The starting design was a 125-residue nanobody directed at a LAGLIDADG homing endonuclease domain-containing protein from Candidatus Acetothermia bacterium.

Target sequence: MNGRFSRPGAAAPPDATVIWVETQDEALHFIDGVLMATDGLANVRRKYRVEKGRKLYKLYVSPQGVEDVLALLSRAARYVPIGEIRVEG

Starting nanobody: EVQLQASGGGFVQPGGSLRLSCAASGYRSYFPAVGWFRQAPGKEREFVSAIERDEGSTTYYADSVKGRFTISRDNSKNTVYLQMNSLRAEDTATYYCAPAIIGINGIRPLSSDYWGQGTQVTVSS

Computed backbone of the complex, before any changes:
């Protein structure tokens, strides 16, 4: 339970891993739905960063859940447009 | 940090063969797929081949290399190989390996910021 994001809109724990996902607003709804089924492994933010014309959306991911989240994003990429995925620290 | 290192490039005559290696290190060896991409001078990087980590190790090839290139994986060494046979001048490029995503927009690198150092393949008579 520690390190999981159980509340919508809650601030990420200090030890959360940040993942940036290149995608679109519409695809983000699908991704958010998939992640909500993971019992708090990740929290998607509506905030995005623009890099060379591309939108990257921030996810806060529990350190233990990074592999699971990457697997879920890879599966989601078969249904919605997902480009670059960047894992930070 | 992600670290994939491509090696095995060199000079070869048309019709020759080379085997490239892509060694993964660090704690992020859990990538769902690894892909080979190449870039010739003045051209954009293009997809060459990819292999999934999942059981079955599904393989993918660009049309231009099908039947000539074979991608494989050695899990004991955490290494992906690209066997390149029947090489042509058009295969001349810098070859990069990177984690890959197999998606509806095609096969793409996981991150454009982690290409690492490529390995040069030059096919010339």
């Amino acid at each position: 339970m520690n390190g999981r994001f159980s509340r919508p809109g809650a601030a990420a724990p200090p030890d959360a891993t940040v993942i940036w996902v290149e995608t679109q607003d519409e695809a983000l709804h699908f991704i958010d739905g998939v992640l909500m089924a993971t019992d708090g492994l990740a929290n998607v933010r509506r905030k995005y960063r623009v890099e060379k014309g591309r939108k990257l959306y921030k996810l806060y991911v529990s350190p233990q859940g990074v592999e699971d989240v990457l697997a879920l994003l890879s599966r989601a990429a078969r249904y919605v447009p997902i480009g670059e995925i960047r894992v930070e620290g | 940090e992600v670290q994939l290192q491509a090696s095995g490039g060199g000079f070869v005559q048309p019709g020759g063969s080379l085997r490239l290696s892509c060694a993964a290190s660090g704690y992020r060896s859990y990538f769902p797929a690894v892909g080979w991409f190449r870039q010739a001078p003045g051209k954009e990087r293009e997809f060459v081949s990819a292999i999934e980590r999942d059981e079955g190790s599904t393989t993918y090839y660009a049309d231009s290399v099908k039947g000539r290139f074979t991608i494989s994986r050695d899990n004991s060494k955490n290494t992906v190989y690209l066997q390149m046979n029947s090489l042509r001048a058009e295969d001349t490029a810098t070859y990069y390996c990177a984690p890959a995503i197999i998606g509806i927009n095609g096969i793409r690198p996981l991150s454009s910021d982690y290409w690492g150092q490529g390995t040069q393949v030059t096919v010339s008579s």

Residues are numbered sequentially along each chain, not by an antibody scheme. All structures and changes in binding described here were predicted rather than measured.

The nanobody lay across a target helix and the loop and strand that follow it. Along the helix, its Tyr30 met target Glu67 and Leu70, and its Glu52 formed a salt bridge with target Arg78. In CDR3, Ile104 and Leu110 made backbone hydrogen bonds with target Ala77 and Ile85, respectively, while Ser111, Ser112 and Asp113 gathered near target Glu84. Each round modified the best design so far, called the parent.

## Round 1: positions 102 and 113

Valine was put in place of Ile102, which grazed the target helix, and asparagine in place of Asp113, which paired with target Arg86 but lay near the like-charged Glu84. Predicted affinity was essentially unchanged, and the parent was kept. Val102 engaged target Arg78, and Asn113 hydrogen-bonded to the backbone of target Val87, possibly offsetting the lost salt bridge.

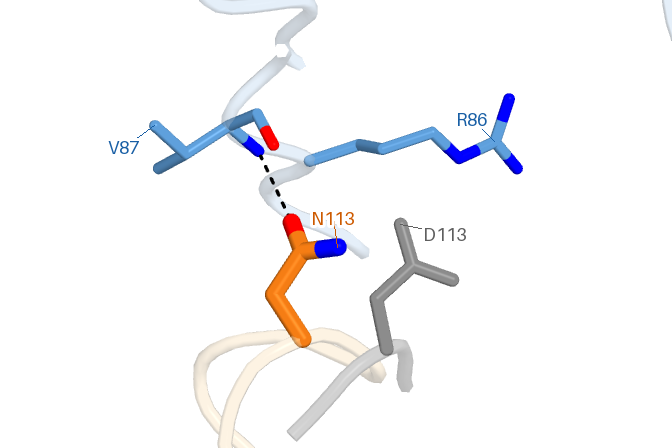
Asparagine (orange) in place of Asp113 (gray, old binder overlaid on the new pose), with target Arg86 and Val87 in blue. Dashes in these pictures mark polar contacts in a single prediction; the text goes by what most predictions agree on, which may be fewer bonds.

## Round 2: positions 101 and 105

Methionine went in place of Ile101, which contacted target Ile85, and tryptophan in place of Asn105, which just reached target Pro81. Predicted affinity increased, and this design became the parent. Met101 touched target Ser74, Ala77, Ile82, Gly83 and Ile85, while Trp105 covered target Glu22, Gln24 and Pro81 through Gly83. The broader packing probably outweighed the loss of Leu110's backbone bond to target Ile85, though neither replacement was tested alone.

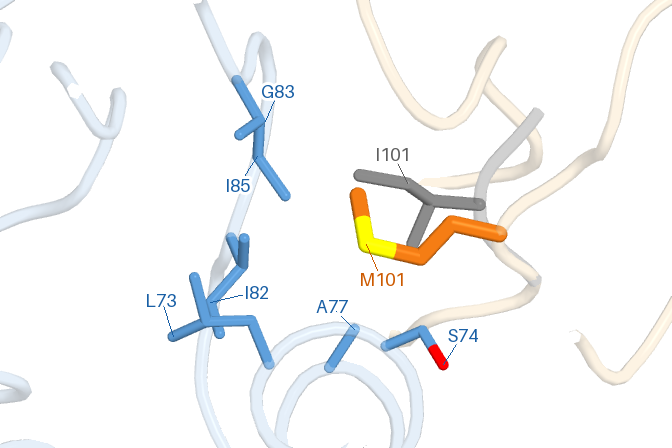
Methionine in place of Ile101, among target Leu73, Ser74, Ala77, Ile82, Gly83 and Ile85.

## Round 3: position 103

Glutamate was tried in place of Gly103, which lightly touched target Ala77 and Arg78. Predicted affinity decreased sharply, and the variant was dropped. No reliable complex was obtained. The CDR3 loop may need glycine's small size or backbone freedom here.

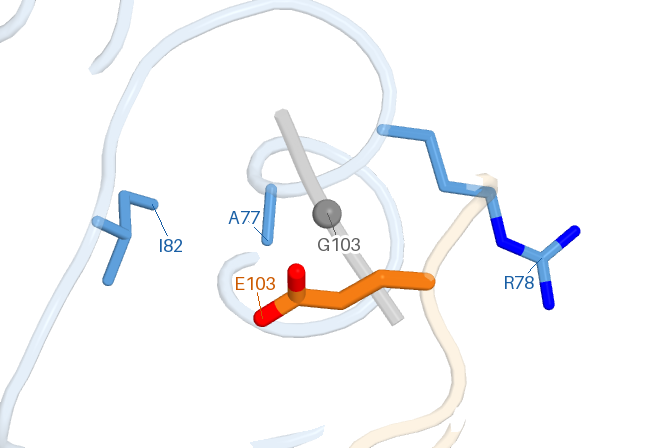
Glutamate in place of Gly103, near target Ala77, Arg78 and Ile82.

## Round 4: position 112

This variant had aspartate in place of Ser112, which hydrogen-bonded to target Glu84 and the Ile85 backbone. Predicted affinity held steady, so serine stayed. Asp112 brought a like charge near target Glu84, and binder Asp113 lost its bond to target Val87. The contacts did not explain why this was tolerated.

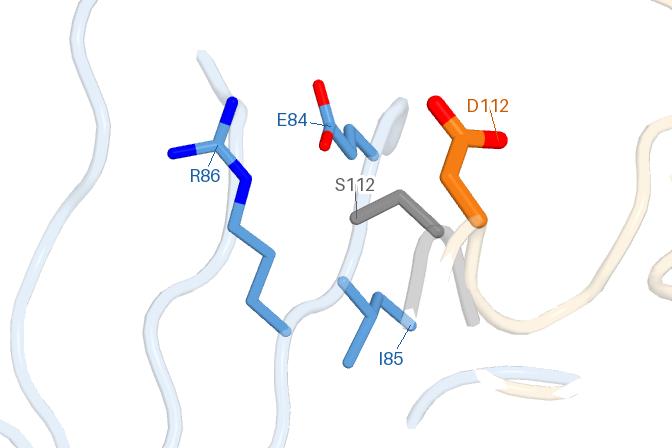
Aspartate in place of Ser112, beside target Glu84, Ile85 and Arg86.

## Round 5: positions 30 and 101

Arginine was introduced in place of Tyr30, which rested against target Glu67, and glutamine in place of Met101, which lay between the target's helix and strand. With no appreciable change in predicted affinity, the parent remained. Arg30 made only glancing contact, but binder Val2 and Phe31 reached the helix. Gln101 still met target Ser74 and Ala77 and bonded to the Gly83 backbone, suggesting that a long polar side chain could also fit.

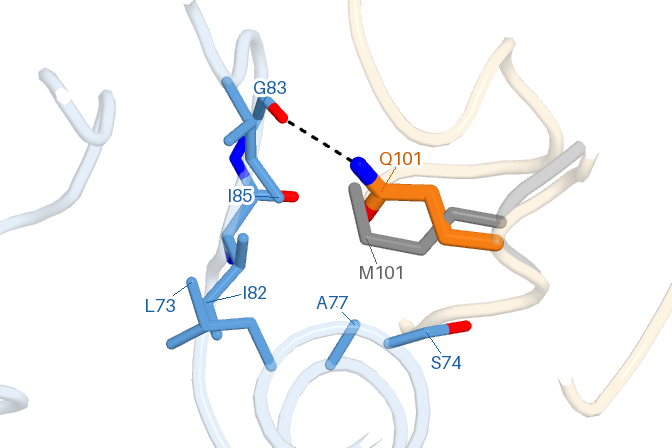
Glutamine in place of Met101, with target Ser74, Ala77, Gly83 and their neighbors.

## Round 6: positions 30 and 102

Lysine in place of Tyr30 was combined with tryptophan in place of Ile102. The old residues touched target Glu67 and Arg78, respectively. A large decrease in predicted affinity followed, and the pair was discarded. The nanobody could not be placed reliably, and this round alone could not separate the two effects.

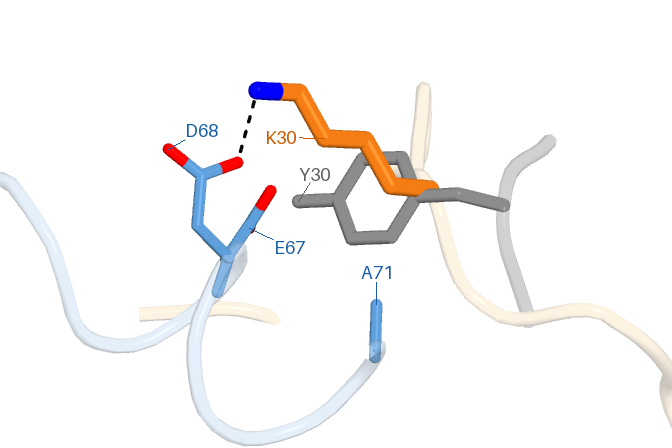
Lysine in place of Tyr30, near target Glu67, Asp68 and Ala71.

## Round 7: positions 105 and 108

Aspartate went in place of Trp105, which covered the patch around target Pro81, and serine in place of Arg108, which formed a salt bridge with target Glu22 and touched Gly83. Predicted affinity decreased, and neither was kept. Asp105 only brushed target Pro81, and Ser108 had no consistent partner. Both were probably too short, and the added negative charge may have been unfavorable near target Glu22.

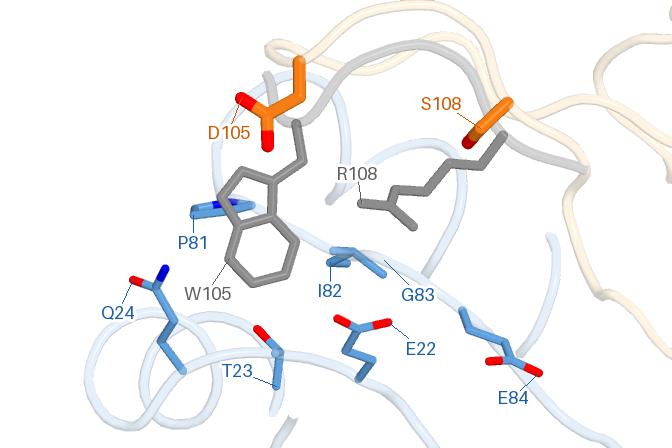
Aspartate in place of Trp105 and serine in place of Arg108, facing target Glu22 through Gln24 and Pro81 through Glu84.

## Round 8: positions 108 and 110

The replacements were alanine in place of Arg108, the partner of target Glu22, and histidine in place of Leu110, which skimmed target Leu70, Ser74 and Ile85. The pair decreased predicted affinity and was set aside. No dependable binding geometry emerged, so either losing arginine or adding the polar ring could have been responsible.

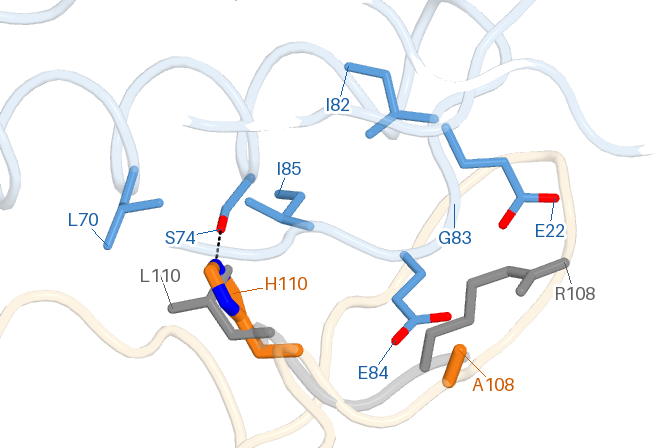
Alanine in place of Arg108 and histidine in place of Leu110, with target Glu22, Leu70, Ser74 and Ile82 through Ile85.

## Round 9: position 111

Glycine was put in place of Ser111, which hydrogen-bonded to the backbone of target Ile85. Predicted affinity stayed about level, and the parent was retained. Gly111 scarcely reached that residue, and binder Asp113 lost its bond to target Val87, suggesting that these bonds contributed little.

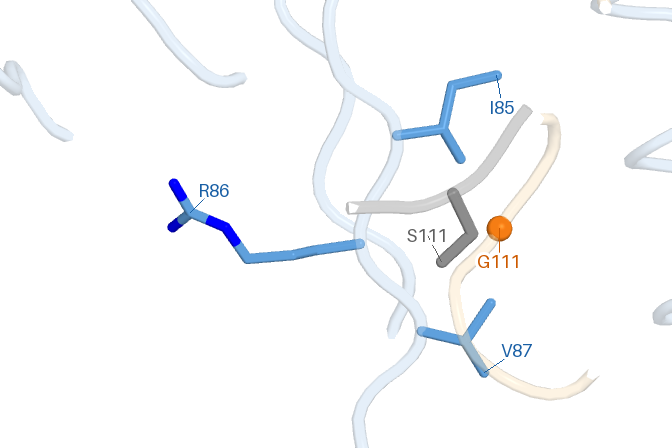
Glycine in place of Ser111, alongside target Ile85, Arg86 and Val87.

## Round 10: position 102

Tryptophan was tested alone in place of Ile102, which leaned against target Arg78. Predicted affinity decreased steeply, and isoleucine stayed. Again there was no credible complex, perhaps because the indole was too bulky to fit beside the helix. This replacement was sufficient to account for the result of round 6.

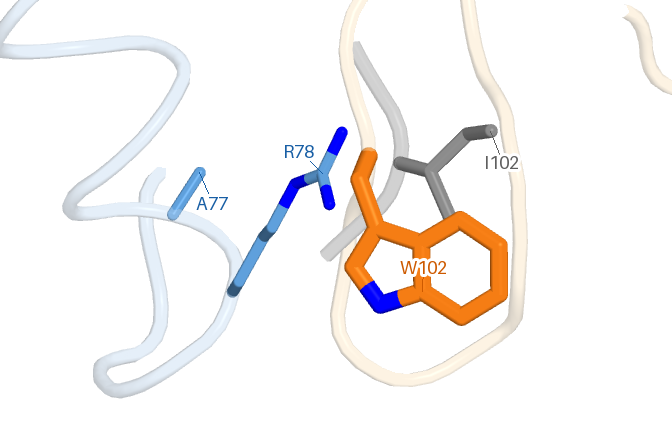
Tryptophan in place of Ile102, next to target Ala77 and Arg78.

## Round 11: position 108

Threonine went in place of Arg108, which contacted target Glu22 and Gly83. The result was a decrease in predicted affinity, and the parent stood. Thr108 made no salt bridge and only grazed target Gly83, while binder Ser111 lost its bond to target Ile85. Arginine's reach, charge or both probably mattered.

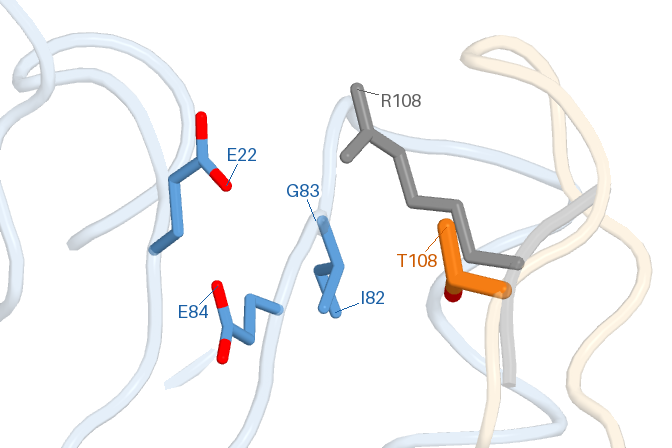
Threonine in place of Arg108, with target Glu22 and Ile82 through Glu84.

## Round 12: positions 30 and 113

Lysine was used in place of Tyr30, which touched target Glu67, and asparagine in place of Asp113, which bonded to the backbone of target Val87. Predicted affinity increased, and both were carried forward. Lys30 formed a salt bridge with target Asp68, and Asn113 kept the bond to target Val87 while also resting against it. Binder Phe31 and Ser112 gained contacts too. A more positive binder plausibly suited this acidic surface, but neither replacement could be credited alone.

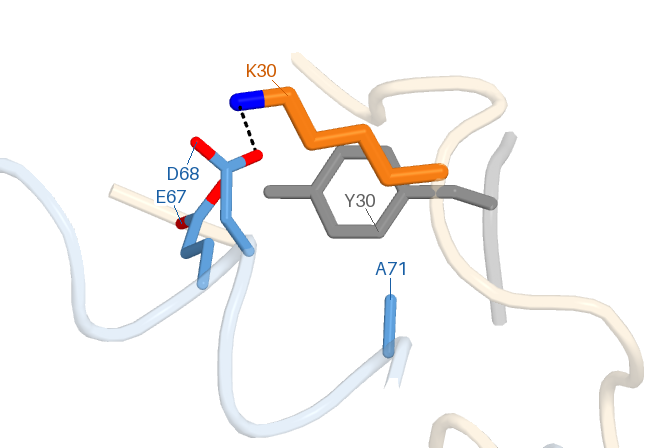
Lysine in place of Tyr30, opposite target Glu67, Asp68 and Ala71.

## Round 13: positions 104 and 105

Tyrosine in place of Ile104 accompanied glutamine in place of Trp105. The isoleucine touched target Arg78, Val80 and Pro81, and the tryptophan spanned target Glu22 through Gln24 and Pro81 through Gly83. Predicted affinity decreased greatly, and both were rejected. Tyr104 kept the backbone bond to target Ala77 but exchanged contact with target Arg78 for Tyr79, while Gln105 retained only target Pro81. Binder Ile102 and Ser112 lost hydrogen bonds, suggesting a wider disturbance of CDR3.

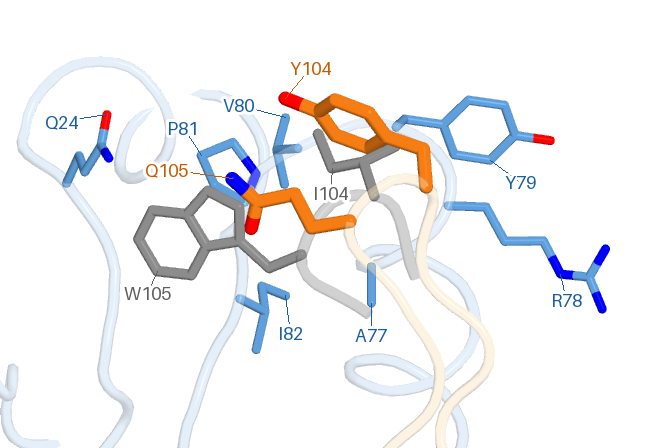
Tyrosine in place of Ile104 and glutamine in place of Trp105, near target Gln24 and Ala77 through Ile82.

## Round 14: positions 105 and 110

Glutamine again went in place of Trp105, over the patch around target Pro81, now with asparagine in place of Leu110, which contacted target Leu70 and Ser74. Predicted affinity decreased, leaving the parent unchanged. Asn110 hydrogen-bonded to both helix residues, but Gln105 reached only target Pro81, and binder Arg108 lost its salt bridge. The new bonds apparently could not make up for the lost contacts.

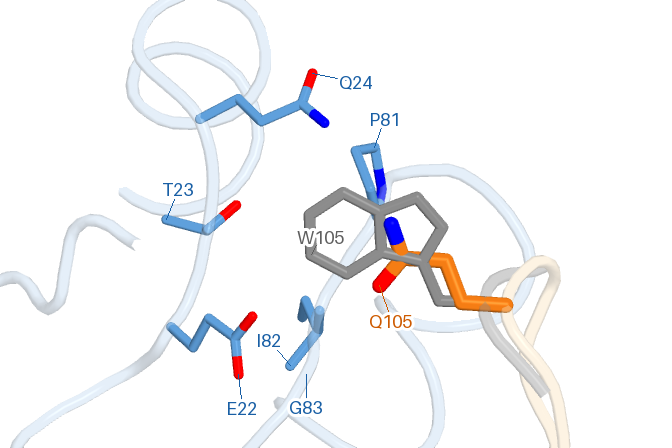
Glutamine in place of Trp105, with target Glu22 through Gln24 and Pro81 through Gly83.

## Round 15: position 102

Leucine was tried in place of Ile102, which lay against target Arg78 and bonded to it through its own backbone. This decreased predicted affinity and was not kept. Leu102 made only faint contact with target Ser74 and Arg78. Because the two side chains are isomers, shape probably mattered: isoleucine, like the valine tolerated in round 1, branches next to the backbone.

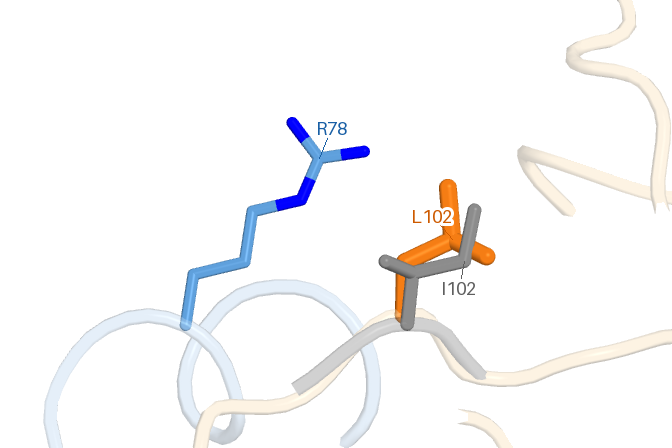
Leucine in place of Ile102, beside target Arg78.

## Round 16: position 111

Valine was put in place of Ser111, by then only loosely in contact with target Ile85 and Val87. An increase in predicted affinity made this the new parent. Val111 nestled against target Leu70 and Val87. Burying these nonpolar groups likely outweighed losses elsewhere, including the salt bridge from Arg108 to target Glu22.

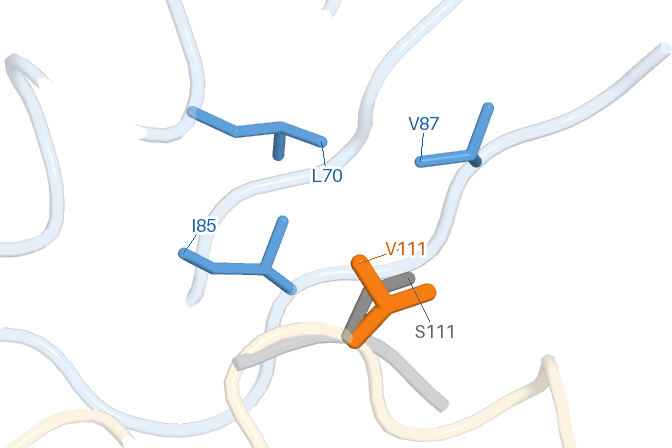
Valine in place of Ser111, among target Leu70, Ile85 and Val87.

## Round 17: positions 105 and 111

Leucine went in place of Trp105, which bridged the target segments around Glu22 and Pro81, and proline in place of Val111, which touched target Leu70 and Val87. Predicted affinity decreased, and the parent was kept. Leu105 reached only target Pro81 and Ile82. Pro111 added contact with target Ile85 and Arg86, but binder Leu110 and Ser112 lost packing. Reduced coverage at position 105, proline's constrained backbone or both may have been the cause.

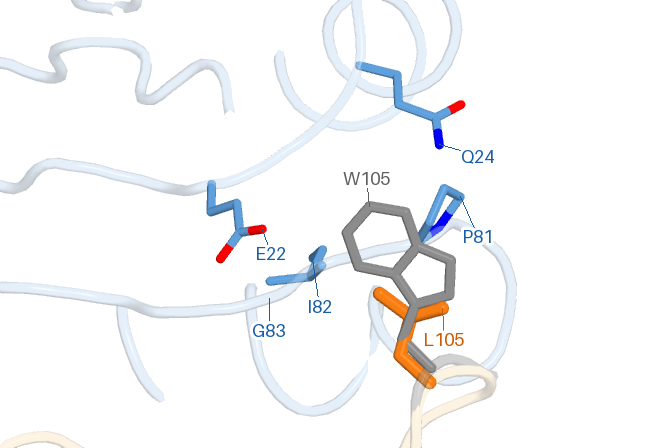
Leucine in place of Trp105, facing target Glu22, Gln24 and Pro81 through Gly83.

## Round 18: aspartate at positions 105 and 111

Aspartate was introduced in place of both Trp105, on the patch around target Pro81, and Val111, against target Leu70 and Val87. The decrease in predicted affinity was large, and the variant was dropped. Asp105 retained only target Pro81, while Asp111 bonded to the backbone of target Val87 but left target Leu70. Carboxylates are costly to remove from water and probably suited neither site.

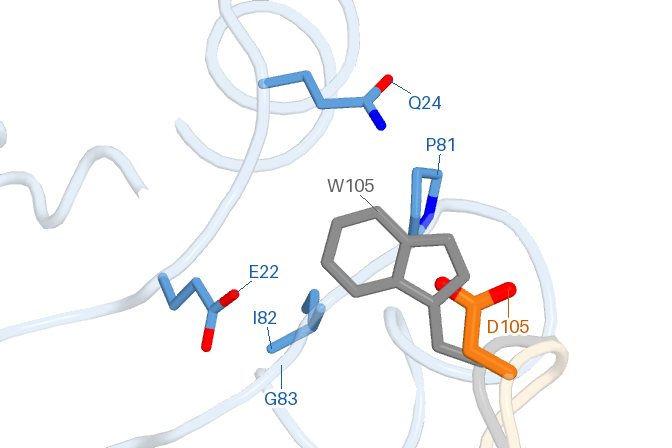
Aspartate in place of Trp105, near target Glu22, Gln24 and Pro81 through Gly83.

## The final design and what the predictions favored

The best design came from round 16, and its predicted affinity was greatly increased over the start.

Final nanobody: EVQLQASGGGFVQPGGSLRLSCAASGYRSKFPAVGWFRQAPGKEREFVSAIERDEGSTTYYADSVKGRFTISRDNSKNTVYLQMNSLRAEDTATYYCAPAMIGIWGIRPLVSNYWGQGTQVTVSS

It carried lysine in place of Tyr30, methionine in place of Ile101, tryptophan in place of Asn105, valine in place of Ser111 and asparagine in place of Asp113. Its interface was modelled with confidence.

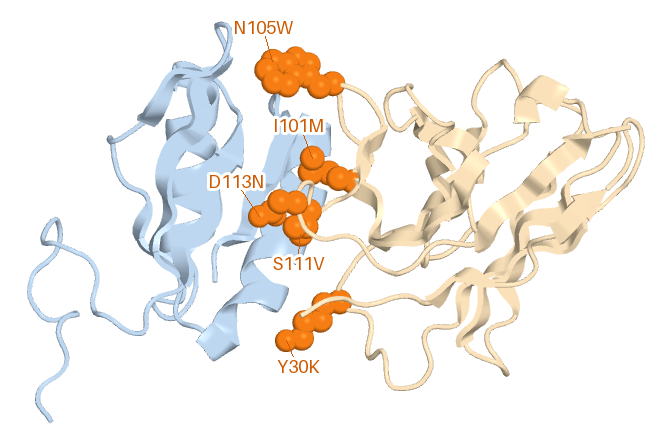
The whole final complex, with the target pale blue, the binder pale orange and side chains that differ from the start as orange spheres.

The predictions favored a binder whose CDR3 packed broadly across the target's helix, loop and strand. That meant a large aromatic at position 105 over target Pro81 through Gly83, a long flexible side chain at 101 between helix and strand, and a small hydrophobic one at 111 against target Leu70 and Val87. Near target Ala77 and Arg78, they favored retaining a beta-branched residue at 102, glycine at 103 and probably isoleucine at 104.

Around this core, the favored design kept Glu52 paired with target Arg78, Leu110 on the helix, and hydrogen bonds from positions 112 and 113 to the strand's backbone. Lysine at 30, facing target Asp68, and neutral asparagine at 113 were favored as a pair. Arginine was preferred at 108, although its salt bridge did not persist.

The predictions argued against tryptophan or leucine at 102, glutamate at 103 and short side chains at 108. Every variant that gave up Trp105 also had decreased predicted affinity, though each carried a second replacement.